How does a small helical protein hold on to a surface that is part grease and part charge? The target, a VRR-NUC domain-containing protein from Halomonas, offers helices where tryptophan and valine lie among arginines, lysines and glutamates, flanked by loops rich in proline. A binder has to cover nonpolar surface while compensating any polar groups it takes away from water.

The target sequence: MTLRIQKPRRPRALTKSGAPRAKPVDWEGQEQAVLIRWLYGEKMRGHPVGELFDATFHVPNGGHRNKKTASDLKRQGVKAGVSDLPVRQARGGWFGLYLEFKATPPKDAPLADSQFKWLEDSEYEGYCAVLALGLEETKEVLREYASWPRTQIAGERLALESGTEWRKG

The starting design, a 71-residue minibinder with three helices: QEDYFDYVEELAEEYGEGKTPKSAEELVEEVREYFEEEAEENPEDAPQYRSLGKSYAELLEGMLEVAEKQQ

The predicted pose of the binder on its target:
């Protein structure tokens, strides 16, 4: 379902018939999709917050389809409570951002204990951690984070002797 | 079910190709009106529809701005 070639019909014509539209089952997911497209648009417009787009990615929580797949992912290290939107860009003295995204109230799900723990542990480790309820609050958070200067990681960095070289040139 | 994202992208594409008689302002206002109508028809979900409306209108504004600069 990730690739579409055909363009859909205009929603106005479909909804003007009076036929009931299937209500979104996943308000949080729909709002998150709009948020990501908004962020891309900000990048295309050259707005500062758009600089976060290439560093922002979705962590699918509870995307297991069957018992075998769920068991495999758990053995592979999937963890409950991982925040939905990590930002791999260090700003404001933080190493990055973990953003827990919830739908706009009153459709916001409560913060689960595992989600709270993930945010708390991330902050302890030097990541900015935030809970944001809905599109508008999340935009405000991302704009603020993007307004902060890039974190200066000064001093000596240790280098691994183990591992396989991945850098080109 | 139709995806409103694709509809908004189609509006912007048609605008950039000169295939729509409507101004950018008219297109954005139609998006706002669509979501306000949905909010009024579905009071239980009104905050959701109004939030989506703001975001889709802002998204479309940005797309049309880019399209105008490329014309």
């Amino acid at each position: 379902m990730t690739l579409r070639i055909q363009k859909p019909r205009r929603p106005r014509a479909l909804t003007k018939s009076g036929a009931p539209r299937a209500k979104p089952v996943d308000w949080e997911g729909q709002e998150q999709a709009v948020l990501i497209r908004w962020l891309y648009g900000e990048k295309m417009r050259g707005h500062p917050v758009g600089e976060l787009f290439d560093a922002t990615f979705h962590v699918p929580n509870g995307g297991h389809r069957n018992k075998k797949t769920a068991s495999d992912l758990k053995r592979q290290g999937v963890k409950a409570g991982v925040s939905d939107l990590p930002v791999r860009q260090a700003r404001g003295g933080w190493f990055g951002l973990y953003l827990e995204f919830k739908a706009t109230p009153p459709k916001d799900a409560p913060l689960a204990d595992s989600q709270f723990k993930w945010l708390e542990d991330s902050e302890y480790e030097g990541y900015c951690a935030v809970l944001a309820l809905g599109l508008e609050e999340t935009k405000e958070v991302l704009r603020e984070y993007a307004s902060w200067p890039r974190t200066q990681i000064a001093g000596e960095r240790l280098a691994l002797e183990s591992g396989t070289e991945w850098r080109k040139g | 079910q139709e995806d409103y994202f694709d509809y908004v992208e189609e509006l912007a594409e048609e605008y950039g190709e000169g295939k729509t008689p409507k101004s950018a302002e008219e297109l954005v206002e139609e998006v706002r009106e669509y979501f306000e109508e949905e909010a009024e028809e579905n009071p239980e979900d009104a905050p959701q529809y109004r939030s989506l409306g703001k975001s889709y209108a802002e998204l479309l504004e940005g797309m049309l701005e880019v399209a105008e600069k490329q014309q």

All structures and binding changes here are computed, and none has been confirmed by measurement. A script chooses the mutations and applies them to the best binder so far, the current lead.

The first variant combines p.Gln48Met and p.Gly62Asp in the binder's third helix. Gln48 rests against target Trp27 and Lys107 and hydrogen-bonds to the backbone of target Thr104, while Gly62 only grazes target Arg45. The pair is predicted to reduce affinity and is dropped. No reliable bound structure emerges. Methionine cannot reproduce glutamine's hydrogen bonding and aspartate is a poor helix former, so either could be responsible.

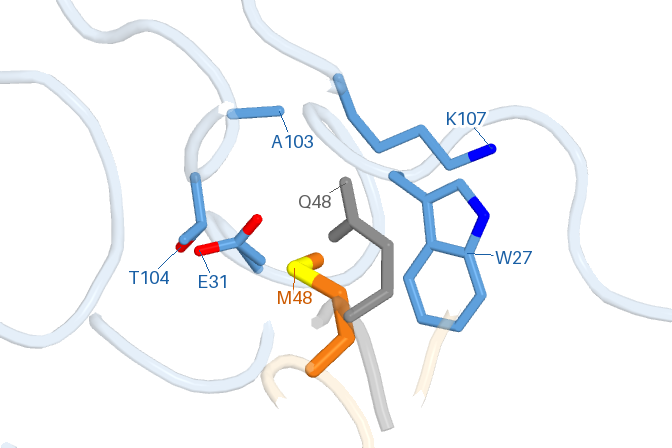
The p.Gln48Met site beside target Trp27, Thr104 and Lys107, with the old side chain gray, the new one orange and target residues blue. These views use one predicted model apiece and draw its polar contacts as dashes; only those that persist from model to model count as bonds in the text.

Next, p.Glu2Asp shortens an acidic residue near the binder's N terminus that has no lasting contact with the target. With it in place, predicted binding is about the same, and the current lead stays. The binder settles differently, but Asp2 finds no steady partner either, which probably explains the indifference.

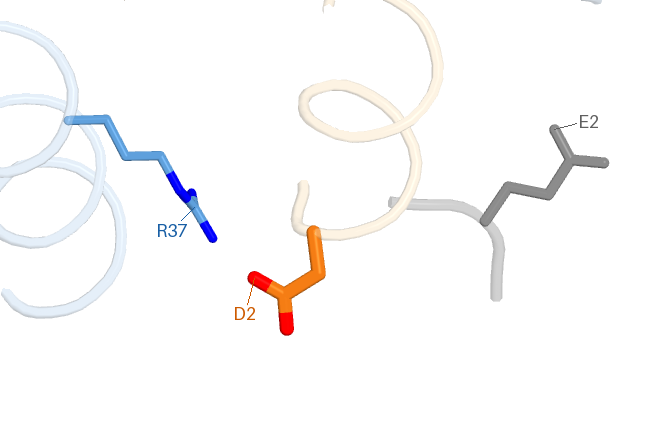
The p.Glu2Asp site near target Arg37, with the old binder overlaid on the new pose.

The mutation p.Leu52Pro replaces a third-helix leucine that leans on target Val34. If it is applied, binding is expected to go down, so leucine stays. The variant cannot be placed on the target with confidence. Proline lacks the backbone NH that a helix needs, and it likely distorts the helix carrying most of the interface.

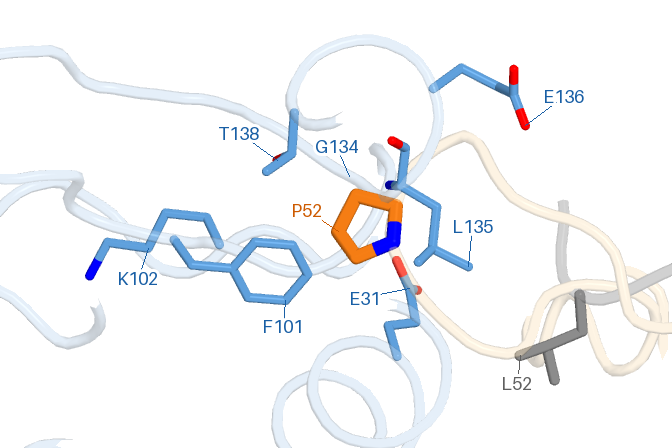
The p.Leu52Pro variant laid onto the earlier pose, near target Glu31, Leu135 and Glu136.

On the same helix, p.Lys54Arg changes a lysine lying against target Glu136. The modelled interaction is essentially undisturbed, and the mutation is not kept. Arginine only brushes Glu136, but it preserves the positive charge near that acid, which may be enough.

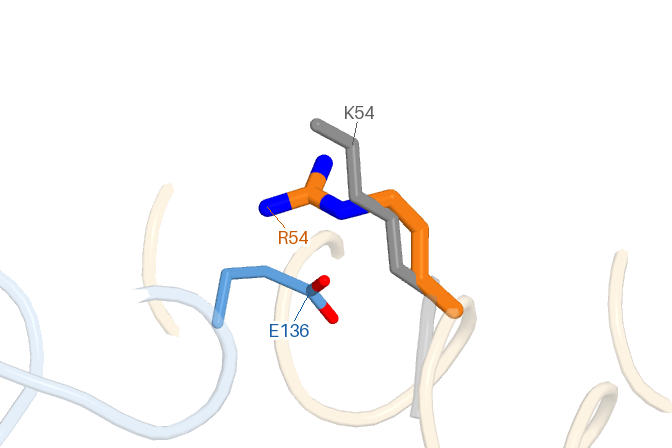
The p.Lys54Arg site and target Glu136.

Another variant pairs p.Gln48Lys with p.Glu58Asp. Gln48 is the binder's link to the target's Thr104 backbone, while Glu58, further along the third helix, lies against and hydrogen-bonds to target Trp38 and forms salt bridges with target Lys139 and Arg143. This variant's computed binding is on par with that of the current lead, which stays.

Lys48 retains the contact with target Trp27 and the backbone hydrogen bond. The shorter Asp58 keeps only the Lys139 bridge. As the binder shifts, its Asp45 loses a salt bridge to target Lys107, its Glu37 gains one to target Arg10, and its Leu52 meets Trp27. Gains and losses plausibly cancel.

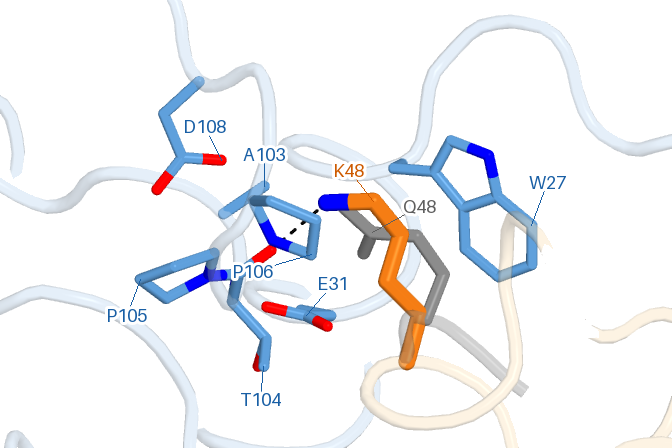
The p.Gln48Lys site among target Trp27, Glu31, Thr104 and Pro106.

With p.Glu58Val, the binder gives up the carboxylate facing target Trp38, Lys139 and Arg143 altogether. The predicted effect on affinity is detrimental, so glutamate remains. There is no trustworthy pose to inspect, but since aspartate is tolerated in the previous variant, a negative charge beside these basic residues seems to matter.

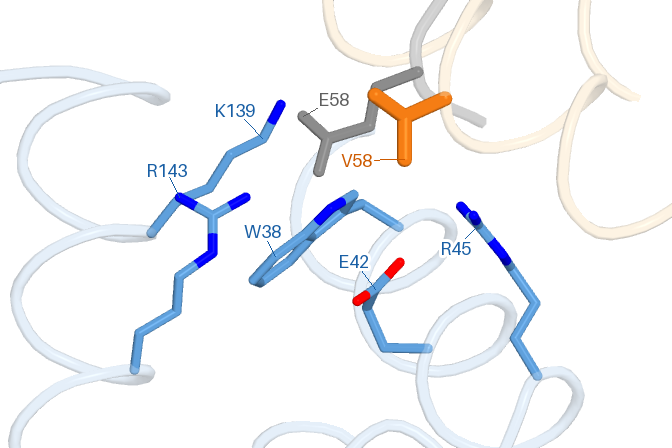
The p.Glu58Val site with target Trp38, Lys139 and Arg143.

Now p.Glu2Asp returns alongside p.Tyr4Ile. Binder Glu2 has no steady partner, while Tyr4, in the first helix, sits against target Pro11. The prediction is affinity-neutral, and neither mutation is retained. The binder repositions, and neither new residue holds a contact, suggesting that the tyrosine's packing contributes little at this stage.

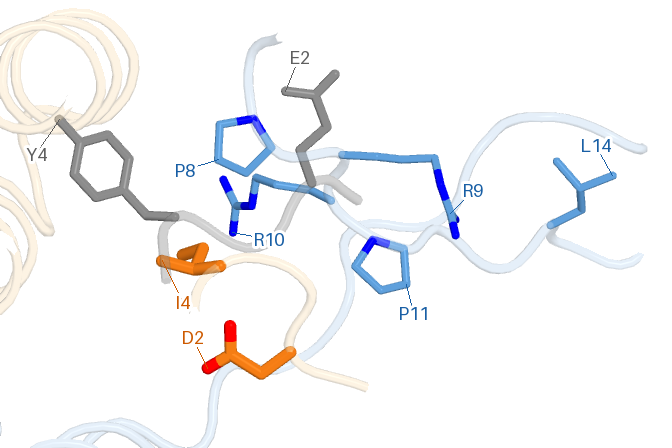
The p.Tyr4Ile and p.Glu2Asp sites near target Pro8, Arg10, Pro11 and Leu14.

The mutations p.Pro47Val and p.Gln48His alter the start of the third helix, where Pro47 meets target Pro106 and Gln48 meets target Trp27, Thr104 and Lys107. With both in place, expected binding is much like that of the current lead, which is unchanged. The bound arrangement is uncertain, so contacts cannot explain this tolerance.

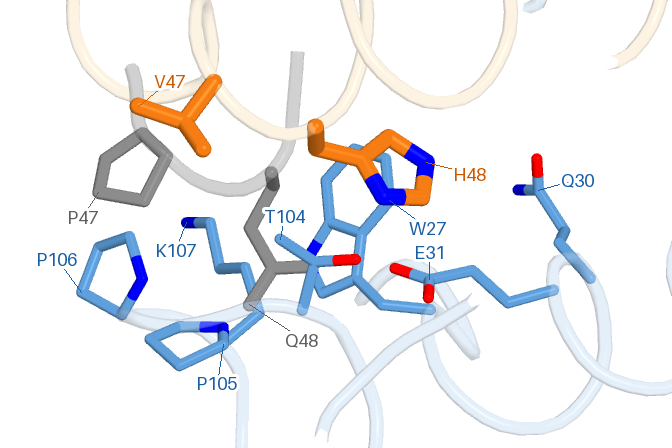
The p.Pro47Val and p.Gln48His sites beside target Trp27, Thr104, Pro106 and Lys107.

In the middle of the third helix, p.Ser55Thr adds a methyl group to a serine that hydrogen-bonds to target Lys139. If it is applied, binding is predicted to rise sharply, and this variant becomes the current lead.

Thr55 keeps the hydrogen bond and also nestles against target Val34, Trp38 and Lys139, although binder Ser51 loses its packing against target Thr104. Threonine appears to suit the mixed chemistry here: its hydroxyl serves the lysine while its methyl covers the neighbouring nonpolar surface.

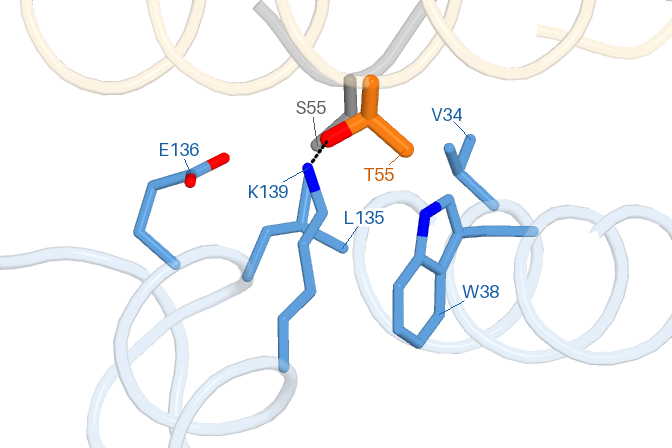
The p.Ser55Thr site among target Val34, Trp38, Leu135 and Lys139.

The next variant joins p.Glu38Ala to p.Lys54Arg. Glu38, in the binder's second helix, skims target Arg10, and Lys54 now makes a salt bridge with target Glu136 as well as touching it. Owing to the pair, the modelled interaction is reinforced, and both mutations carry forward.

Ala38 fits against Arg10, and Arg54 preserves the Glu136 contacts. Binder Tyr7 reaches target Ile5, and binder Glu30 and Tyr34 engage target Lys7, while binder Leu52 leaves target Val34. The small alanine may let the target's N-terminal stretch come closer, though it is never tested alone, and arginine's earlier neutral result comes from a different background.

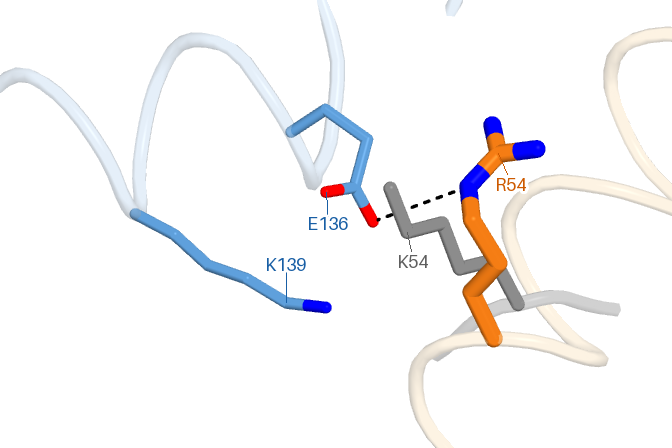
The p.Lys54Arg site with target Glu136 and Lys139.

Then p.Tyr34Phe, p.Gly62Ala and p.Lys69Arg arrive together. Tyr34, in the second helix, touches target Lys7, Pro8 and Arg10 and hydrogen-bonds to the Pro8 backbone. In the third helix, Gly62 scarcely reaches target Arg45 and Lys69 has no stable partner. This variant's predicted binding is stronger, and it takes over as the current lead.

In a shifted pose, Phe34 lies against target Arg10 and Pro11, Ala62 meets target Gly41 and Arg45, and Arg69 hydrogen-bonds to the backbone of target Met44. Binder Glu65 also leans on Arg45, while the first helix trades some contacts with the target's N-terminal stretch. Alanine could fill a small gap and steady the helix, and arginine offers long reach, but the credit cannot be divided.

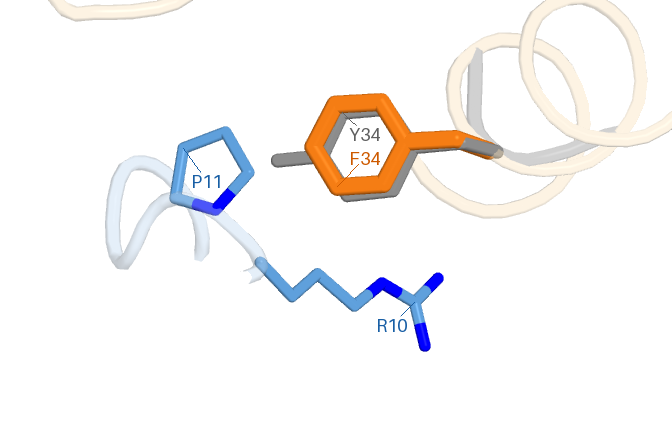
The p.Tyr34Phe site beside target Arg10 and Pro11, with the old binder overlaid on the new pose.

The pair p.Tyr7Phe and p.Phe34Ala changes two binder rings: first-helix Tyr7 touches target Pro11, and Phe34 touches target Arg10 and Pro11. Little effect on affinity is expected, and the current lead stands. Ala34 merely grazes target Leu14, but Phe7 spreads across target Arg9, Arg10 and Pro11. One ring may be covering for the loss of the other.

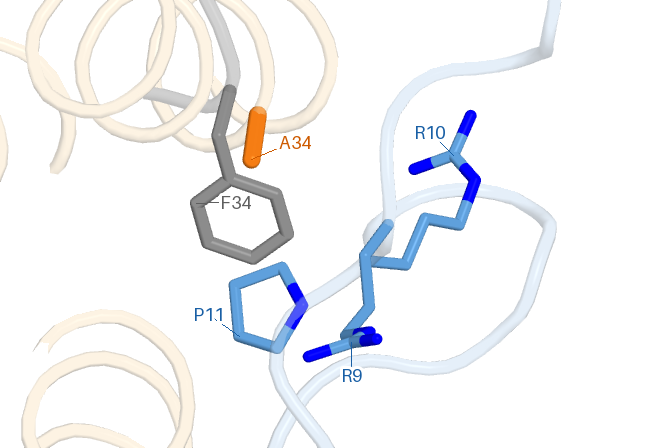
The p.Phe34Ala site near target Arg9, Arg10 and Pro11.

Another variant combines p.Glu10Met, p.Thr55Val and p.Leu59Tyr. First-helix Glu10 touches target Pro8. In the third helix, Thr55 sits among target Val34, Trp38 and Leu135 while hydrogen-bonding to Lys139, and Leu59 rests on target Arg37. The set is predicted to be strongly affinity-reducing and is discarded.

Met10 now meets target Arg10 and Pro11, and Tyr59 stays on Arg37. Val55 keeps its nonpolar neighbours but loses Lys139. The binder also moves, losing the packing of Arg54 on target Glu136 and of Glu65 on target Arg45. Valine has threonine's shape without its hydroxyl, making the missing hydrogen bond a natural suspect, though the other mutations may contribute.

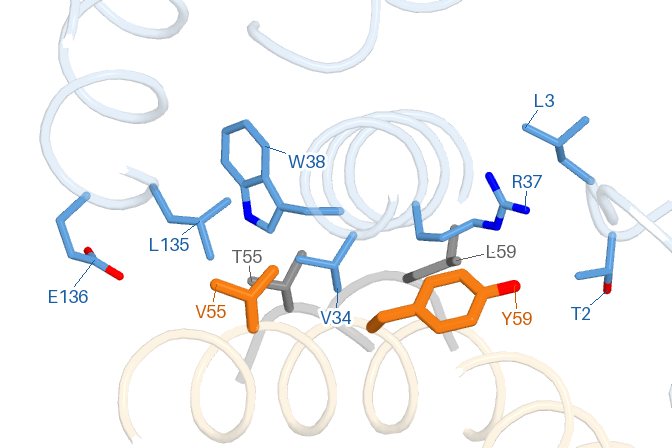
The p.Thr55Val and p.Leu59Tyr sites with target Val34, Arg37, Trp38 and Leu135.

At the start of the first helix, p.Asp3Pro replaces an aspartate touching target Pro11. With proline in place, computed binding is stronger, and the mutation is kept. Pro3 lies against target Pro11, Ala13 and Leu14. Binder Tyr4 gains a hydrogen bond to the backbone of target Gly18, and binder Ala38 and Glu41 reach target Gly18 and Ser17, respectively. A helix's first turn does not need the NH that proline lacks, so the ring probably adds nonpolar contact at little structural cost.

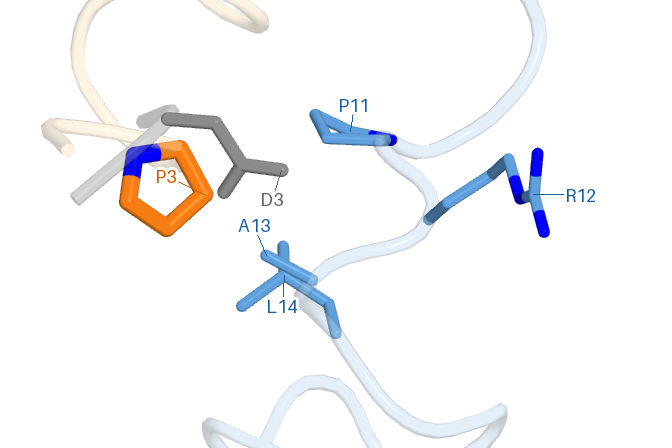
The p.Asp3Pro site beside target Pro11, Ala13 and Leu14.

The mutation p.Ala62Tyr puts a large ring where the binder's alanine meets target Gly41 and Arg45. If it is applied, binding is predicted to fall steeply, so alanine stays. Tyr62 keeps those neighbours and adds target Tyr40 and Met44, but binder Pro3, Ser51 and Glu65 lose their packing on target Pro11, Thr104 and Arg45, respectively. The ring likely acts as a wedge, gaining local contact at the expense of the wider fit.

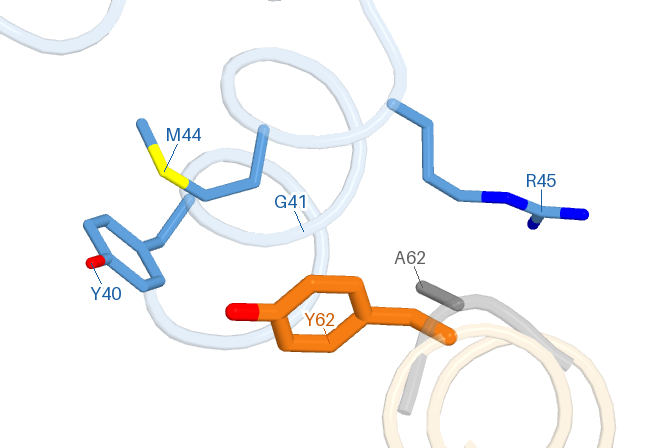
The p.Ala62Tyr site with target Tyr40, Gly41, Met44 and Arg45.

Next come p.Phe5Tyr, p.Lys22Thr and p.Phe34Leu. First-helix Phe5 rests on target Arg37, Lys22 sits in a binder loop without a steady contact, and Phe34 now touches target Arg10 and Gly18. Together they undermine the modelled interaction and are not kept. Each new residue repeats its predecessor's contacts, or lack of them. Elsewhere, binder Glu2 loses a salt bridge to Arg37, and binder Ala38 and Ser51 lose packing, despite new contacts with target Pro8 and Lys23. The contacts do not single out a cause.

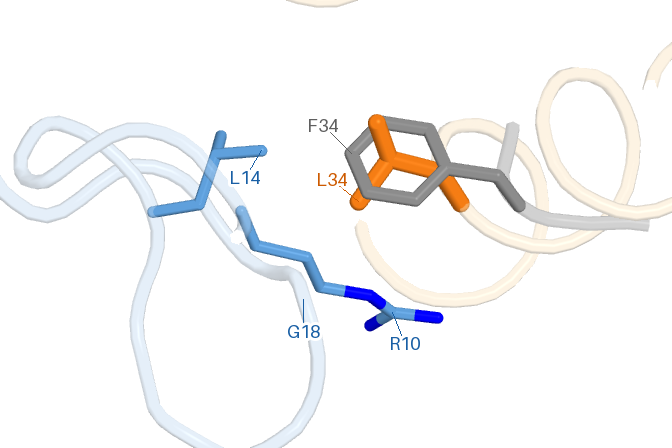
The p.Phe34Leu site near target Arg10, Leu14 and Gly18.

The best design overall carries p.Asp3Pro, p.Tyr34Phe, p.Glu38Ala, p.Lys54Arg, p.Ser55Thr, p.Gly62Ala and p.Lys69Arg. It is predicted to bind far better than the starting design, with a confidently modelled interface.

Its sequence: QEPYFDYVEELAEEYGEGKTPKSAEELVEEVREFFEEAAEENPEDAPQYRSLGRTYAELLEAMLEVAERQQ

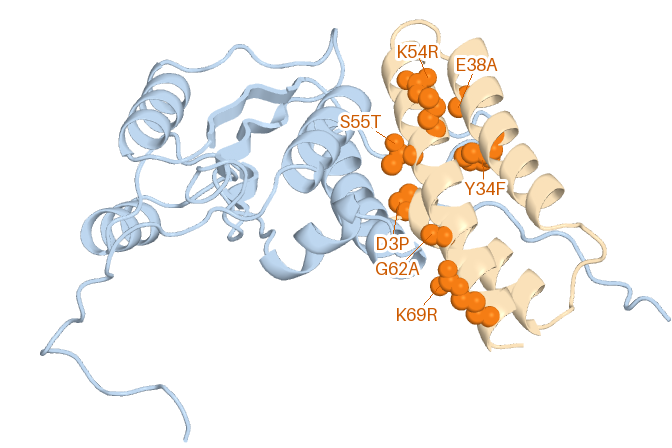
The whole final complex, with the target pale blue, the binder pale orange and side chains that differ from the start as orange spheres.

Against this target, the predictions favor an unbroken third helix as the core of the interface. Binder position 55 gives the clearest lesson: threonine supplies both a hydroxyl for target Lys139 and a methyl for the patch around target Val34 and Trp38. Position 58 favors an acid, position 54 accepts lysine or arginine opposite target Glu136, and position 62 suits a small residue such as alanine. Position 48 tolerates several polar side chains.

Along the target's N-terminal stretch, the predictions favor proline at binder position 3. Binder Phe34 and Ala38 there, like Arg69 at the end of the third helix, are supported only as parts of combinations. The changes to avoid are proline at 52, valine in place of the acid at 58, a bulky ring at 62 and, less certainly, loss of the hydroxyl at 55.